Student: A tyrosine sits in a loop just past a helix in our target, the Toprim domain of recombination protein RecR from Sphingopyxis alaskensis. What does an antibody Fv need to fit the surface around it?

The target sequence is: RSLCVVEEVSDLWALDKSRLFPGKYHVLGGRLSALEGVRPQDLSIDALVTRVAAGGIDEVVLAMNATLEGQTTAHYLAERLEGYPVRLTQLAHGLP

The starting binder is: VH: EVQLVQSGAEVKKPGESLKISCKGSGYTSTNYAVGWVRQMPGKGLEWMGIIWPQEGVIRYSPSFQGQVTISADKSISTAYLQWSSLKASDTAMYYCARRELSEESLRIVAYWGQGTLVTVSS VL: QSVLTQPPSVSGAPGQRVTISCTGSSSNIGGINPVHWYQQLPGTAPKLLIYGNNRRPSGVPDRFSGSKSGTSASLAITGLQSEDEADYYCQSRDFSLGALVFGGGTKLTVL

Predicted structure:
Amino acid sequence: RSLCVVEEVSDLWALDKSRLFPGKYHVLGGRLSALEGVRPQDLSIDALVTRVAAGGIDEVVLAMNATLEGQTTAHYLAERLEGYPVRLTQLAHGLP
Amino acid sequence: EVQLVQSGAEVKKPGESLKISCKGSGYTSTNYAVGWVRQMPGKGLEWMGIIWPQEGVIRYSPSFQGQVTISADKSISTAYLQWSSLKASDTAMYYCARRELSEESLRIVAYWGQGTLVTVSS
Amino acid sequence: QSVLTQPPSVSGAPGQRVTISCTGSSSNIGGINPVHWYQQLPGTAPKLLIYGNNRRPSGVPDRFSGSKSGTSASLAITGLQSEDEADYYCQSRDFSLGALVFGGGTKLTVL
Repeated sequence: RSLCVVEEVSDLWALDKSRLFPGKYHVLGGRLSALEGVRPQDLSIDALVTRVAAGGIDEVVLAMNATLEGQTTAHYLAERLEGYPVRLTQLAHGLP
Repeated sequence: EVQLVQSGAEVKKPGESLKISCKGSGYTSTNYAVGWVRQMPGKGLEWMGIIWPQEGVIRYSPSFQGQVTISADKSISTAYLQWSSLKASDTAMYYCARRELSEESLRIVAYWGQGTLVTVSS
Repeated sequence: QSVLTQPPSVSGAPGQRVTISCTGSSSNIGGINPVHWYQQLPGTAPKLLIYGNNRRPSGVPDRFSGSKSGTSASLAITGLQSEDEADYYCQSRDFSLGALVFGGGTKLTVL
């Protein structure tokens, strides 16, 4: 069972329309940004971790944008998911 | 800023029980994990396991599953590592550790306790 | 044995460049799992040196750098100094084990 993590709802719709990922989605509501002051608590990250901790997910697909902020967000999510027995993969879904 | 302070050195005999502690301070995010690391004399670092106190989730490295118990106080200030029956091969330095994202800079900072030396000998 | 393989020792003269390798597999380094590096000076607790494959925490000089390619990672130290003499460990997440794993460690000697 796979869970695809996206920054925004619009990313979800783009992926759903393309049929790239037929599984479930988790929308963060943004990305981490020191410049804009967006911190982990401003995003749906704790909810993601709770969802993974409940079990039944064997893969988490990180569909972050290929930007510095997207990579920062992906690294933070990977750290927050340390020790959970889930495969982490990356899917590029839109590039600048 | 998180600070991790571990309980003092222990000298024990085989068969005895032991519980060592790792107390965090400096108030940080409520969603974090504490890991335990063993270092046998003259050897490298070994990941033992991890606990997420808020979720109550515990994961053990396969080598340590069934060998130790990791727990925490739900007040989220103290994590524990315990043995029900120590062996001479448990003689080692034990560290608690965690990594945290600094919310101000979005850079990783790491915290390690000072270590607890456990000596098990007859 | 160790899931991540490091050379047991490396050496270099002051001012030189040394590298320390960390070889894993597709279940750890080969994935998107970040590789971290720790420095352990004699008689002290480990210290985070590199995180997220190639990022330095505050206070770590830029002569320390990390990289990752395929199933391997590398720590590079340029301008080698006598205080760099320490043990170095790589660490990654292994999803098959559901655990964090350390490399076996590399003792760096400054000649």

Tutor: That is target Y84, and the helix carries the acidic E79 and E82. Every structure, gain, loss and tie here is a computational estimate, not a measurement. Binder residues are marked heavy or light, and numbering runs sequentially along each chain.

Student: Does heavy W52H/E103D improve predicted binding?

Tutor: No, it's roughly neutral. In CDR-H2, heavy H52 keeps tryptophan's contact with target Y84 and adds a hydrogen bond to the E82 backbone. In CDR-H3, the shorter heavy D103 loses a hydrogen bond to target Q41 and only grazes R39, while light I32 leaves target L62. Gains and losses may cancel. The parent sequence, meaning the best so far, stays unchanged.

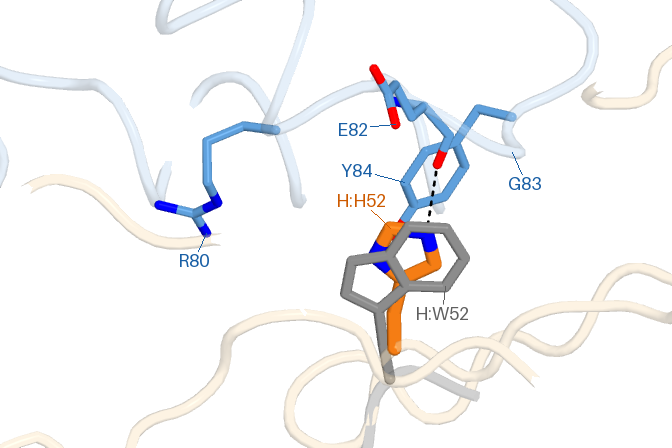
Heavy W52H near target R80, E82, G83 and Y84, with the old side chain gray, the new one orange and target residues blue. These views use one predicted model apiece and draw its polar contacts as dashes; a bond that most other predictions lack is treated as absent in the text.

Student: True or false: with heavy E55F/V57W, the design is expected to bind less well than the parent sequence.

Tutor: True. Originally, heavy E55 just brushes target R80, and heavy V57 brushes target A53 and Y84. Two aromatic rings may crowd this part of CDR-H2, but the design has no reliable placement, and neither replacement can be blamed alone.

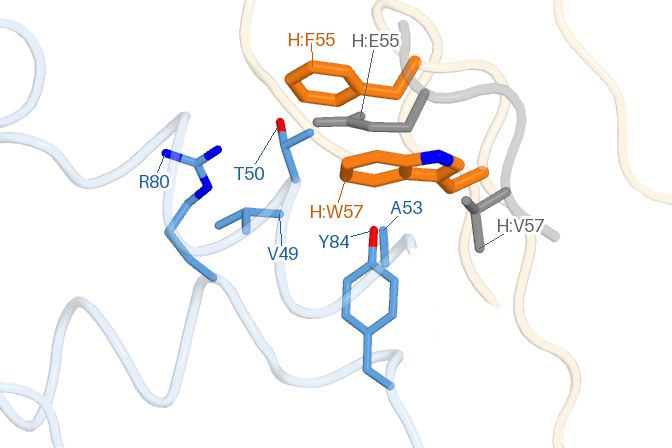
Heavy E55F/V57W near target V49, A53, R80 and Y84.

Student: Could you help me understand how heavy V57I affects recognition?

Tutor: Predicted recognition looks essentially the same. Isoleucine rests against target Y84, which valine hardly reaches, but the extra carbon brings no clear advantage, so valine stays.

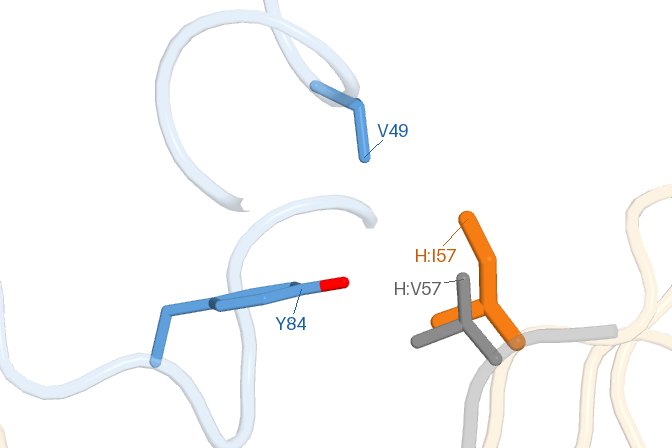
Heavy V57I near target V49 and Y84, with the old binder laid onto the new pose.

Student: Does light P34Y reduce binding?

Tutor: Yes, it's predicted to. This CDR-L1 proline lies against A78 in the target helix. Tyrosine may be too bulky there, though the resulting complex is too uncertain to show that.

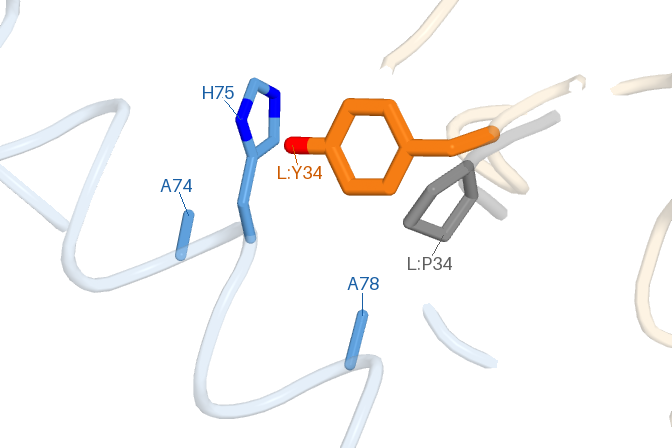
Light P34Y beside target A74, H75 and A78.

Student: Does heavy R59E improve binding?

Tutor: No, it makes predicted binding far worse. Heavy R59, in CDR-H2, sits against target G83, and the glutamate design finds no dependable pose. A negative charge is plausibly unwelcome so near target E82.

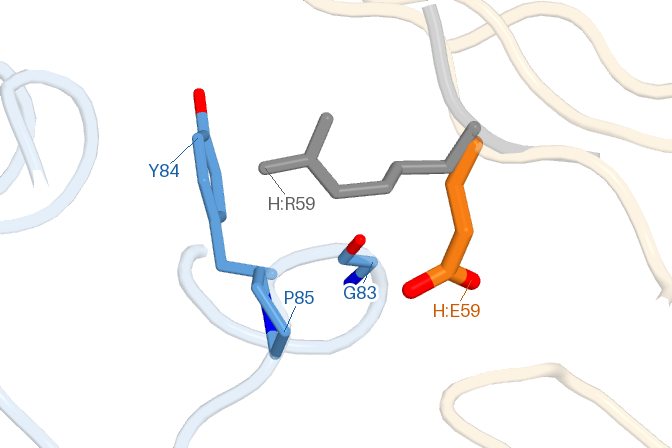
Heavy R59E beside target G83, Y84 and P85.

Student: True or false: with heavy I108N, modelled binding falls below that of the parent sequence.

Tutor: True. Heavy I108, in CDR-H3, only skims target E79, and the new contacts are uncertain, so the interface explains little. Perhaps a hydrophobic side chain here supports the binder's own loop.

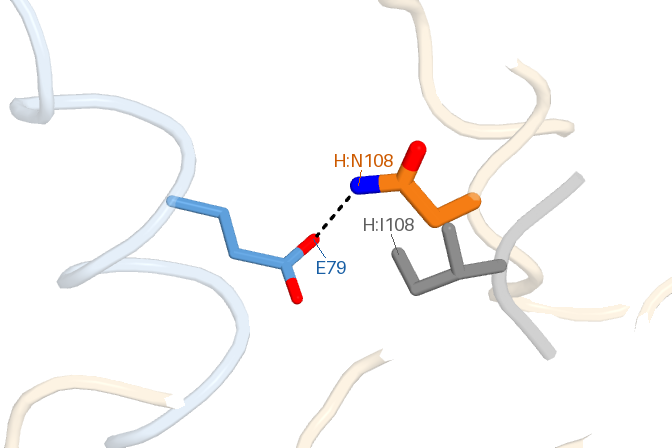
Heavy I108N beside target E79.

Student: I wonder what heavy L106S/I108N does to recognition.

Tutor: Predicted recognition suffers, and the binder can't be placed reliably. Heavy L106 lies against target L32, S33 and A34, and serine offers less nonpolar surface. But heavy I108N is unfavorable by itself, so serine's share is unknown.

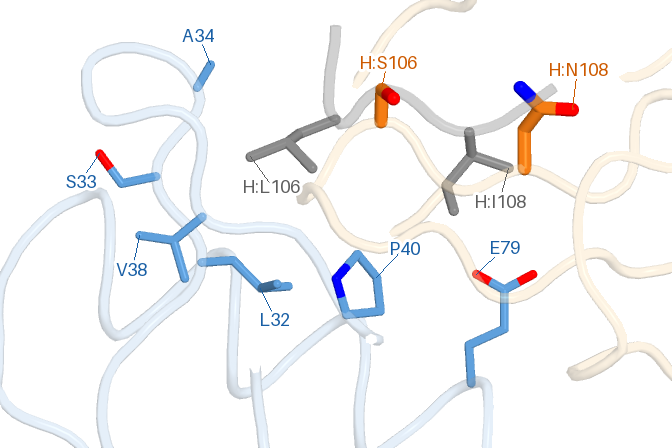
Heavy L106S/I108N laid onto the earlier design's pose, near target L32, S33, A34 and E79.

Student: Does heavy L106I with light N53V reduce binding?

Tutor: Yes, the computed drop is large. Isoleucine moves the branch of heavy 106 closer to the backbone, while valine removes a CDR-L2 amide that grazes target H75. With no trustworthy pose, the contacts can't explain the drop or apportion it.

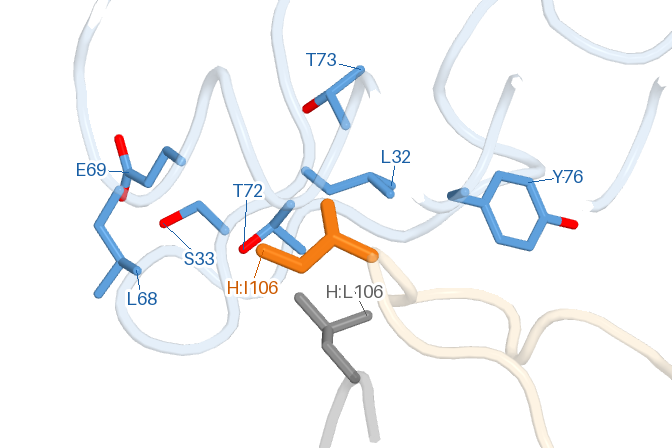
Heavy L106I laid onto the earlier design's pose, near target L32, S33, T72 and Y76.

Student: Does heavy E103H/I108H improve binding?

Tutor: No, it's predicted to bind worse, in an uncertain orientation. It gives up the glutamate that meets target R39 and Q41, and puts a polar ring in place of the isoleucine near target E79. Either could matter. The starting design is still the parent sequence.

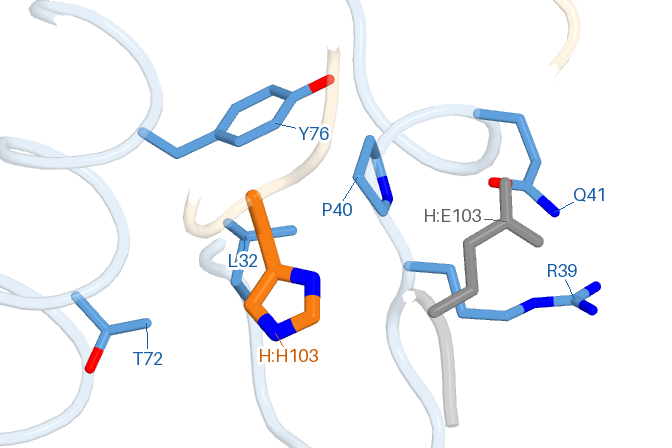
Heavy E103H laid onto the earlier design's pose, near target R39, P40 and Q41.

Student: True or false: with light F95N, the design is no longer expected to bind as well as the parent sequence.

Tutor: False; predicted binding improves, and this becomes the parent sequence. In CDR-L3, phenylalanine leans on target V86 and R87. Asparagine keeps the R87 contact and hydrogen bonds to the backbone of target L88, suggesting that this strand suits a polar partner.

The whole binder also shifts. Heavy I50 meets target G83, and heavy E55 gains contact with target A53 and a hydrogen bond to Y84. Meanwhile heavy L101 leaves target P40, and heavy E103 leaves target R39 and Q41. Some of the benefit may come from this rearrangement.

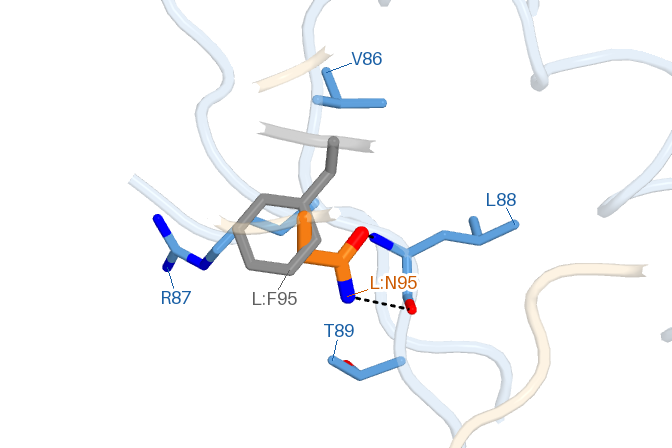
Light F95N beside target V86, R87, L88 and T89.

Student: Could you explain the effect of heavy I50S/S105G on recognition?

Tutor: Predicted recognition suffers badly, leaving no clear pose. Heavy I50 now rests on target G83, while heavy S105 scarcely reaches target P40. Serine may leave a gap at the first position and glycine may loosen CDR-H3 at the second, but the effects can't be separated.

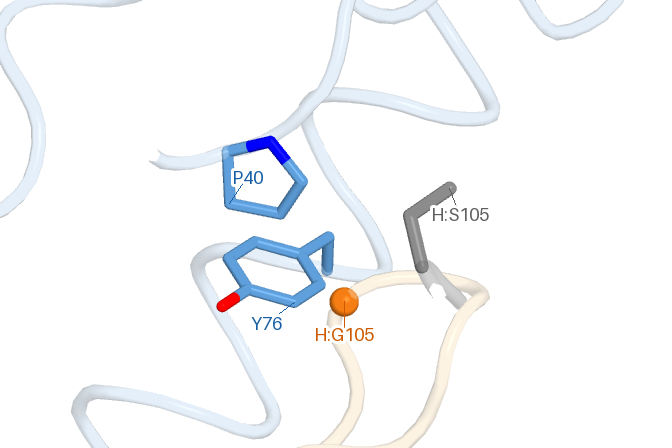
Heavy S105G laid onto the earlier design's pose, near target P40 and Y76.

Student: Does heavy E55M reduce binding?

Tutor: Yes, sharply, in the prediction. In this parent sequence, heavy E55 touches target V49 and A53, forms a salt bridge with R80 and hydrogen bonds to Y84. Methionine's placement is uncertain, but it lacks the carboxylate behind those polar contacts, which probably matters.

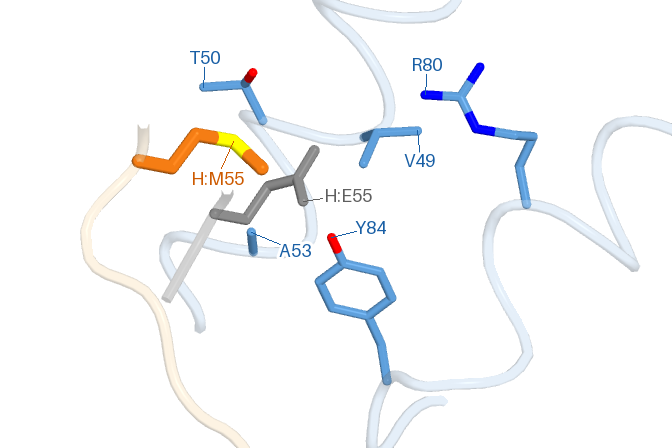
Heavy E55M among target V49, A53, R80 and Y84.

Student: Does heavy E55I improve binding?

Tutor: No, modelled binding is again far worse, with no settled pose. Flexible and branched nonpolar side chains both fare poorly, which suggests that covering target V49 and A53 can't substitute for glutamate's polar end.

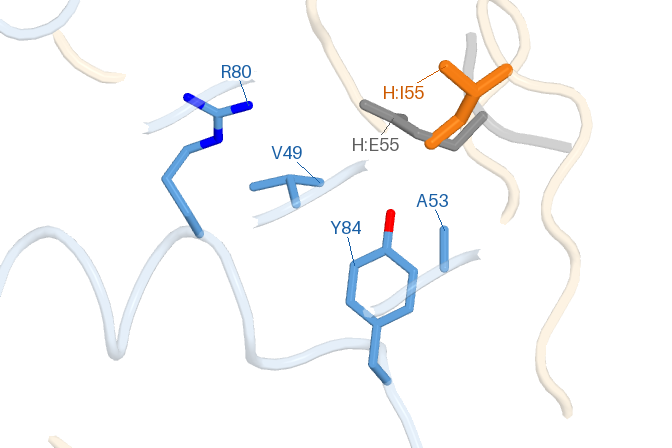
Heavy E55I among target V49, A53, R80 and Y84.

Student: True or false: heavy W52H with light P34L is predicted to bind less well than the parent sequence.

Tutor: False; it's predicted to bind better, and both replacements carry forward. Heavy W52 lies against target R80 and Y84, whereas histidine nestles against G83 and Y84, hydrogen bonding to the G83 backbone and to Y84. Light P34 meets target E79 in this pose, and leucine extends that to H75 and A78. Leucine may follow the helix more easily than tyrosine's rigid ring, although neither replacement earns the credit alone. Heavy E55 also loses its salt bridge to target R80, so that pairing seems dispensable.

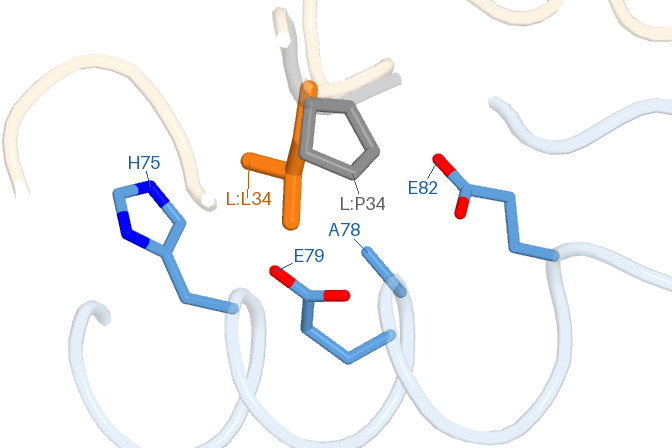
Light P34L beside target H75, A78, E79 and E82.

Student: I wonder how heavy I108L affects recognition.

Tutor: Predicted recognition improves, and leucine joins the parent sequence. The contacts don't explain it: isoleucine now presses on target E79, and leucine only brushes it. Given the asparagine and histidine designs, I'd infer that this position prefers a nonpolar side chain, with leucine's shape perhaps suiting the loop better.

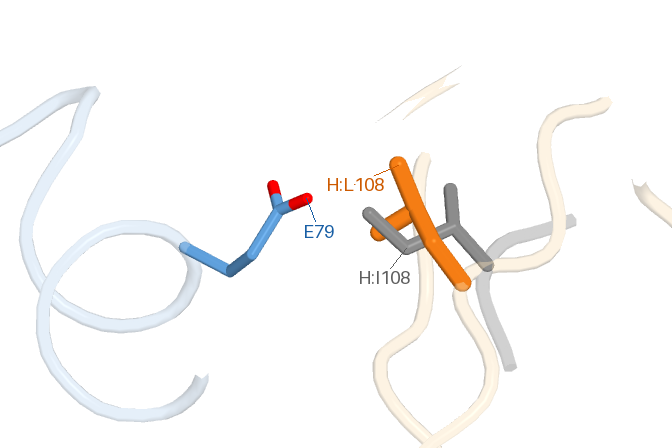
Heavy I108L beside target E79.

Student: Does heavy V57G reduce binding?

Tutor: Yes, predicted binding falls steeply. Valine now fits against target A53, Y84 and P85, while glycine holds no lasting contact. Elsewhere, heavy E55 no longer rests on target Y84, heavy L101 leaves target R80, and heavy R99 loses a hydrogen bond to the target E79 backbone. Valine's bulk seems to steady the surrounding interface, and it stays.

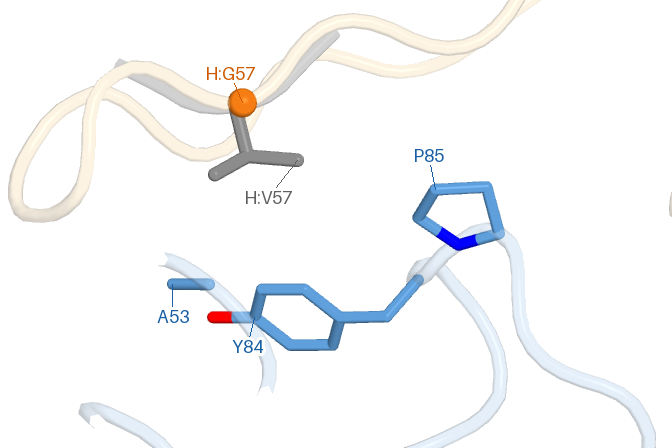
Heavy V57G beside target A53, Y84 and P85.

Student: Does heavy R59L improve binding?

Tutor: Yes, it's predicted to, and leucine is kept. Arginine touches target P85 in this pose, while leucine covers both G83 and P85. Glycine and proline offer no side-chain charge to pair with, so a compact nonpolar partner plausibly suits them. That also fits glutamate's poor showing here, and suggests that positive charge isn't required.

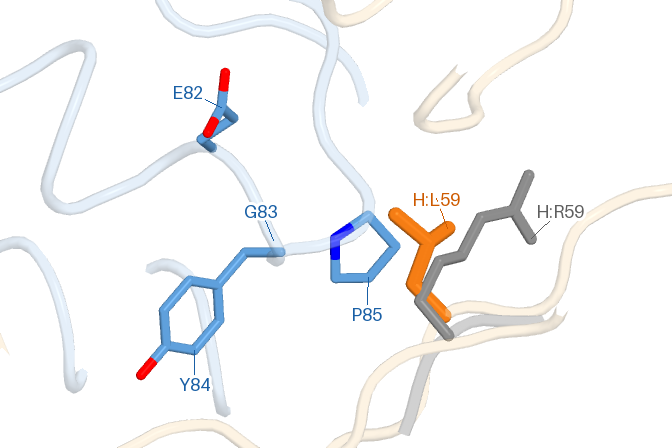
Heavy R59L beside target E82, G83, Y84 and P85.

Student: Which design ranks best overall?

Tutor: The one with heavy W52H/R59L/I108L and light P34L/F95N. It's predicted to bind far better than the start, and its interface is modelled with confidence.

Its sequence is: VH: EVQLVQSGAEVKKPGESLKISCKGSGYTSTNYAVGWVRQMPGKGLEWMGIIHPQEGVILYSPSFQGQVTISADKSISTAYLQWSSLKASDTAMYYCARRELSEESLRLVAYWGQGTLVTVSS VL: QSVLTQPPSVSGAPGQRVTISCTGSSSNIGGINLVHWYQQLPGTAPKLLIYGNNRRPSGVPDRFSGSKSGTSASLAITGLQSEDEADYYCQSRDNSLGALVFGGGTKLTVL

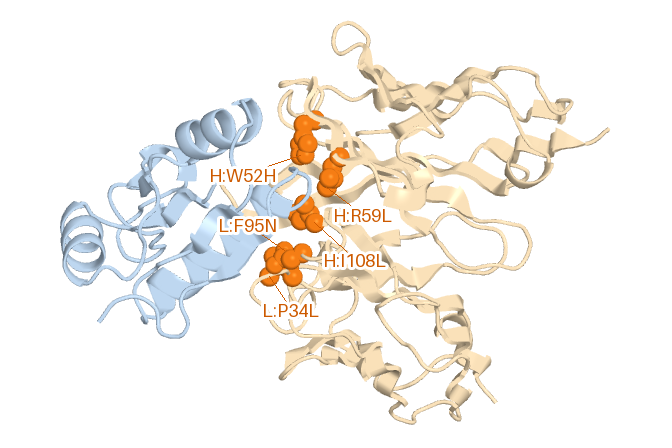
The whole final complex, with the target pale blue, the binder pale orange and side chains that differ from the start as orange spheres.

Student: So what does this target want from a binder?

Tutor: The predictions favor surrounding the target's G83, Y84 and P85 loop with two kinds of side chain. Heavy H52 and E55 supply hydrogen bonds, while heavy I50, V57 and L59 supply medium-sized nonpolar surfaces.

Along the target helix, heavy R99 forms salt bridges with target E79 and E82, and light H36 hydrogen bonds to the latter. Leucines at light 34 and 100 and heavy 101 and 106 cover the surface around them. Light R93 and N95 offer polar groups to the target backbone, the first at E82, Y84 and V86, the second at L88. Several of these, including heavy R99 and light R93, are never varied, so their roles rest on modelled contacts alone.

The predictions also favor leucine at heavy 108, despite its slight contact. They disfavor a polar residue there, an acid at heavy 59, nonpolar replacements at heavy 55, glycine at heavy 57 and tyrosine at light 34.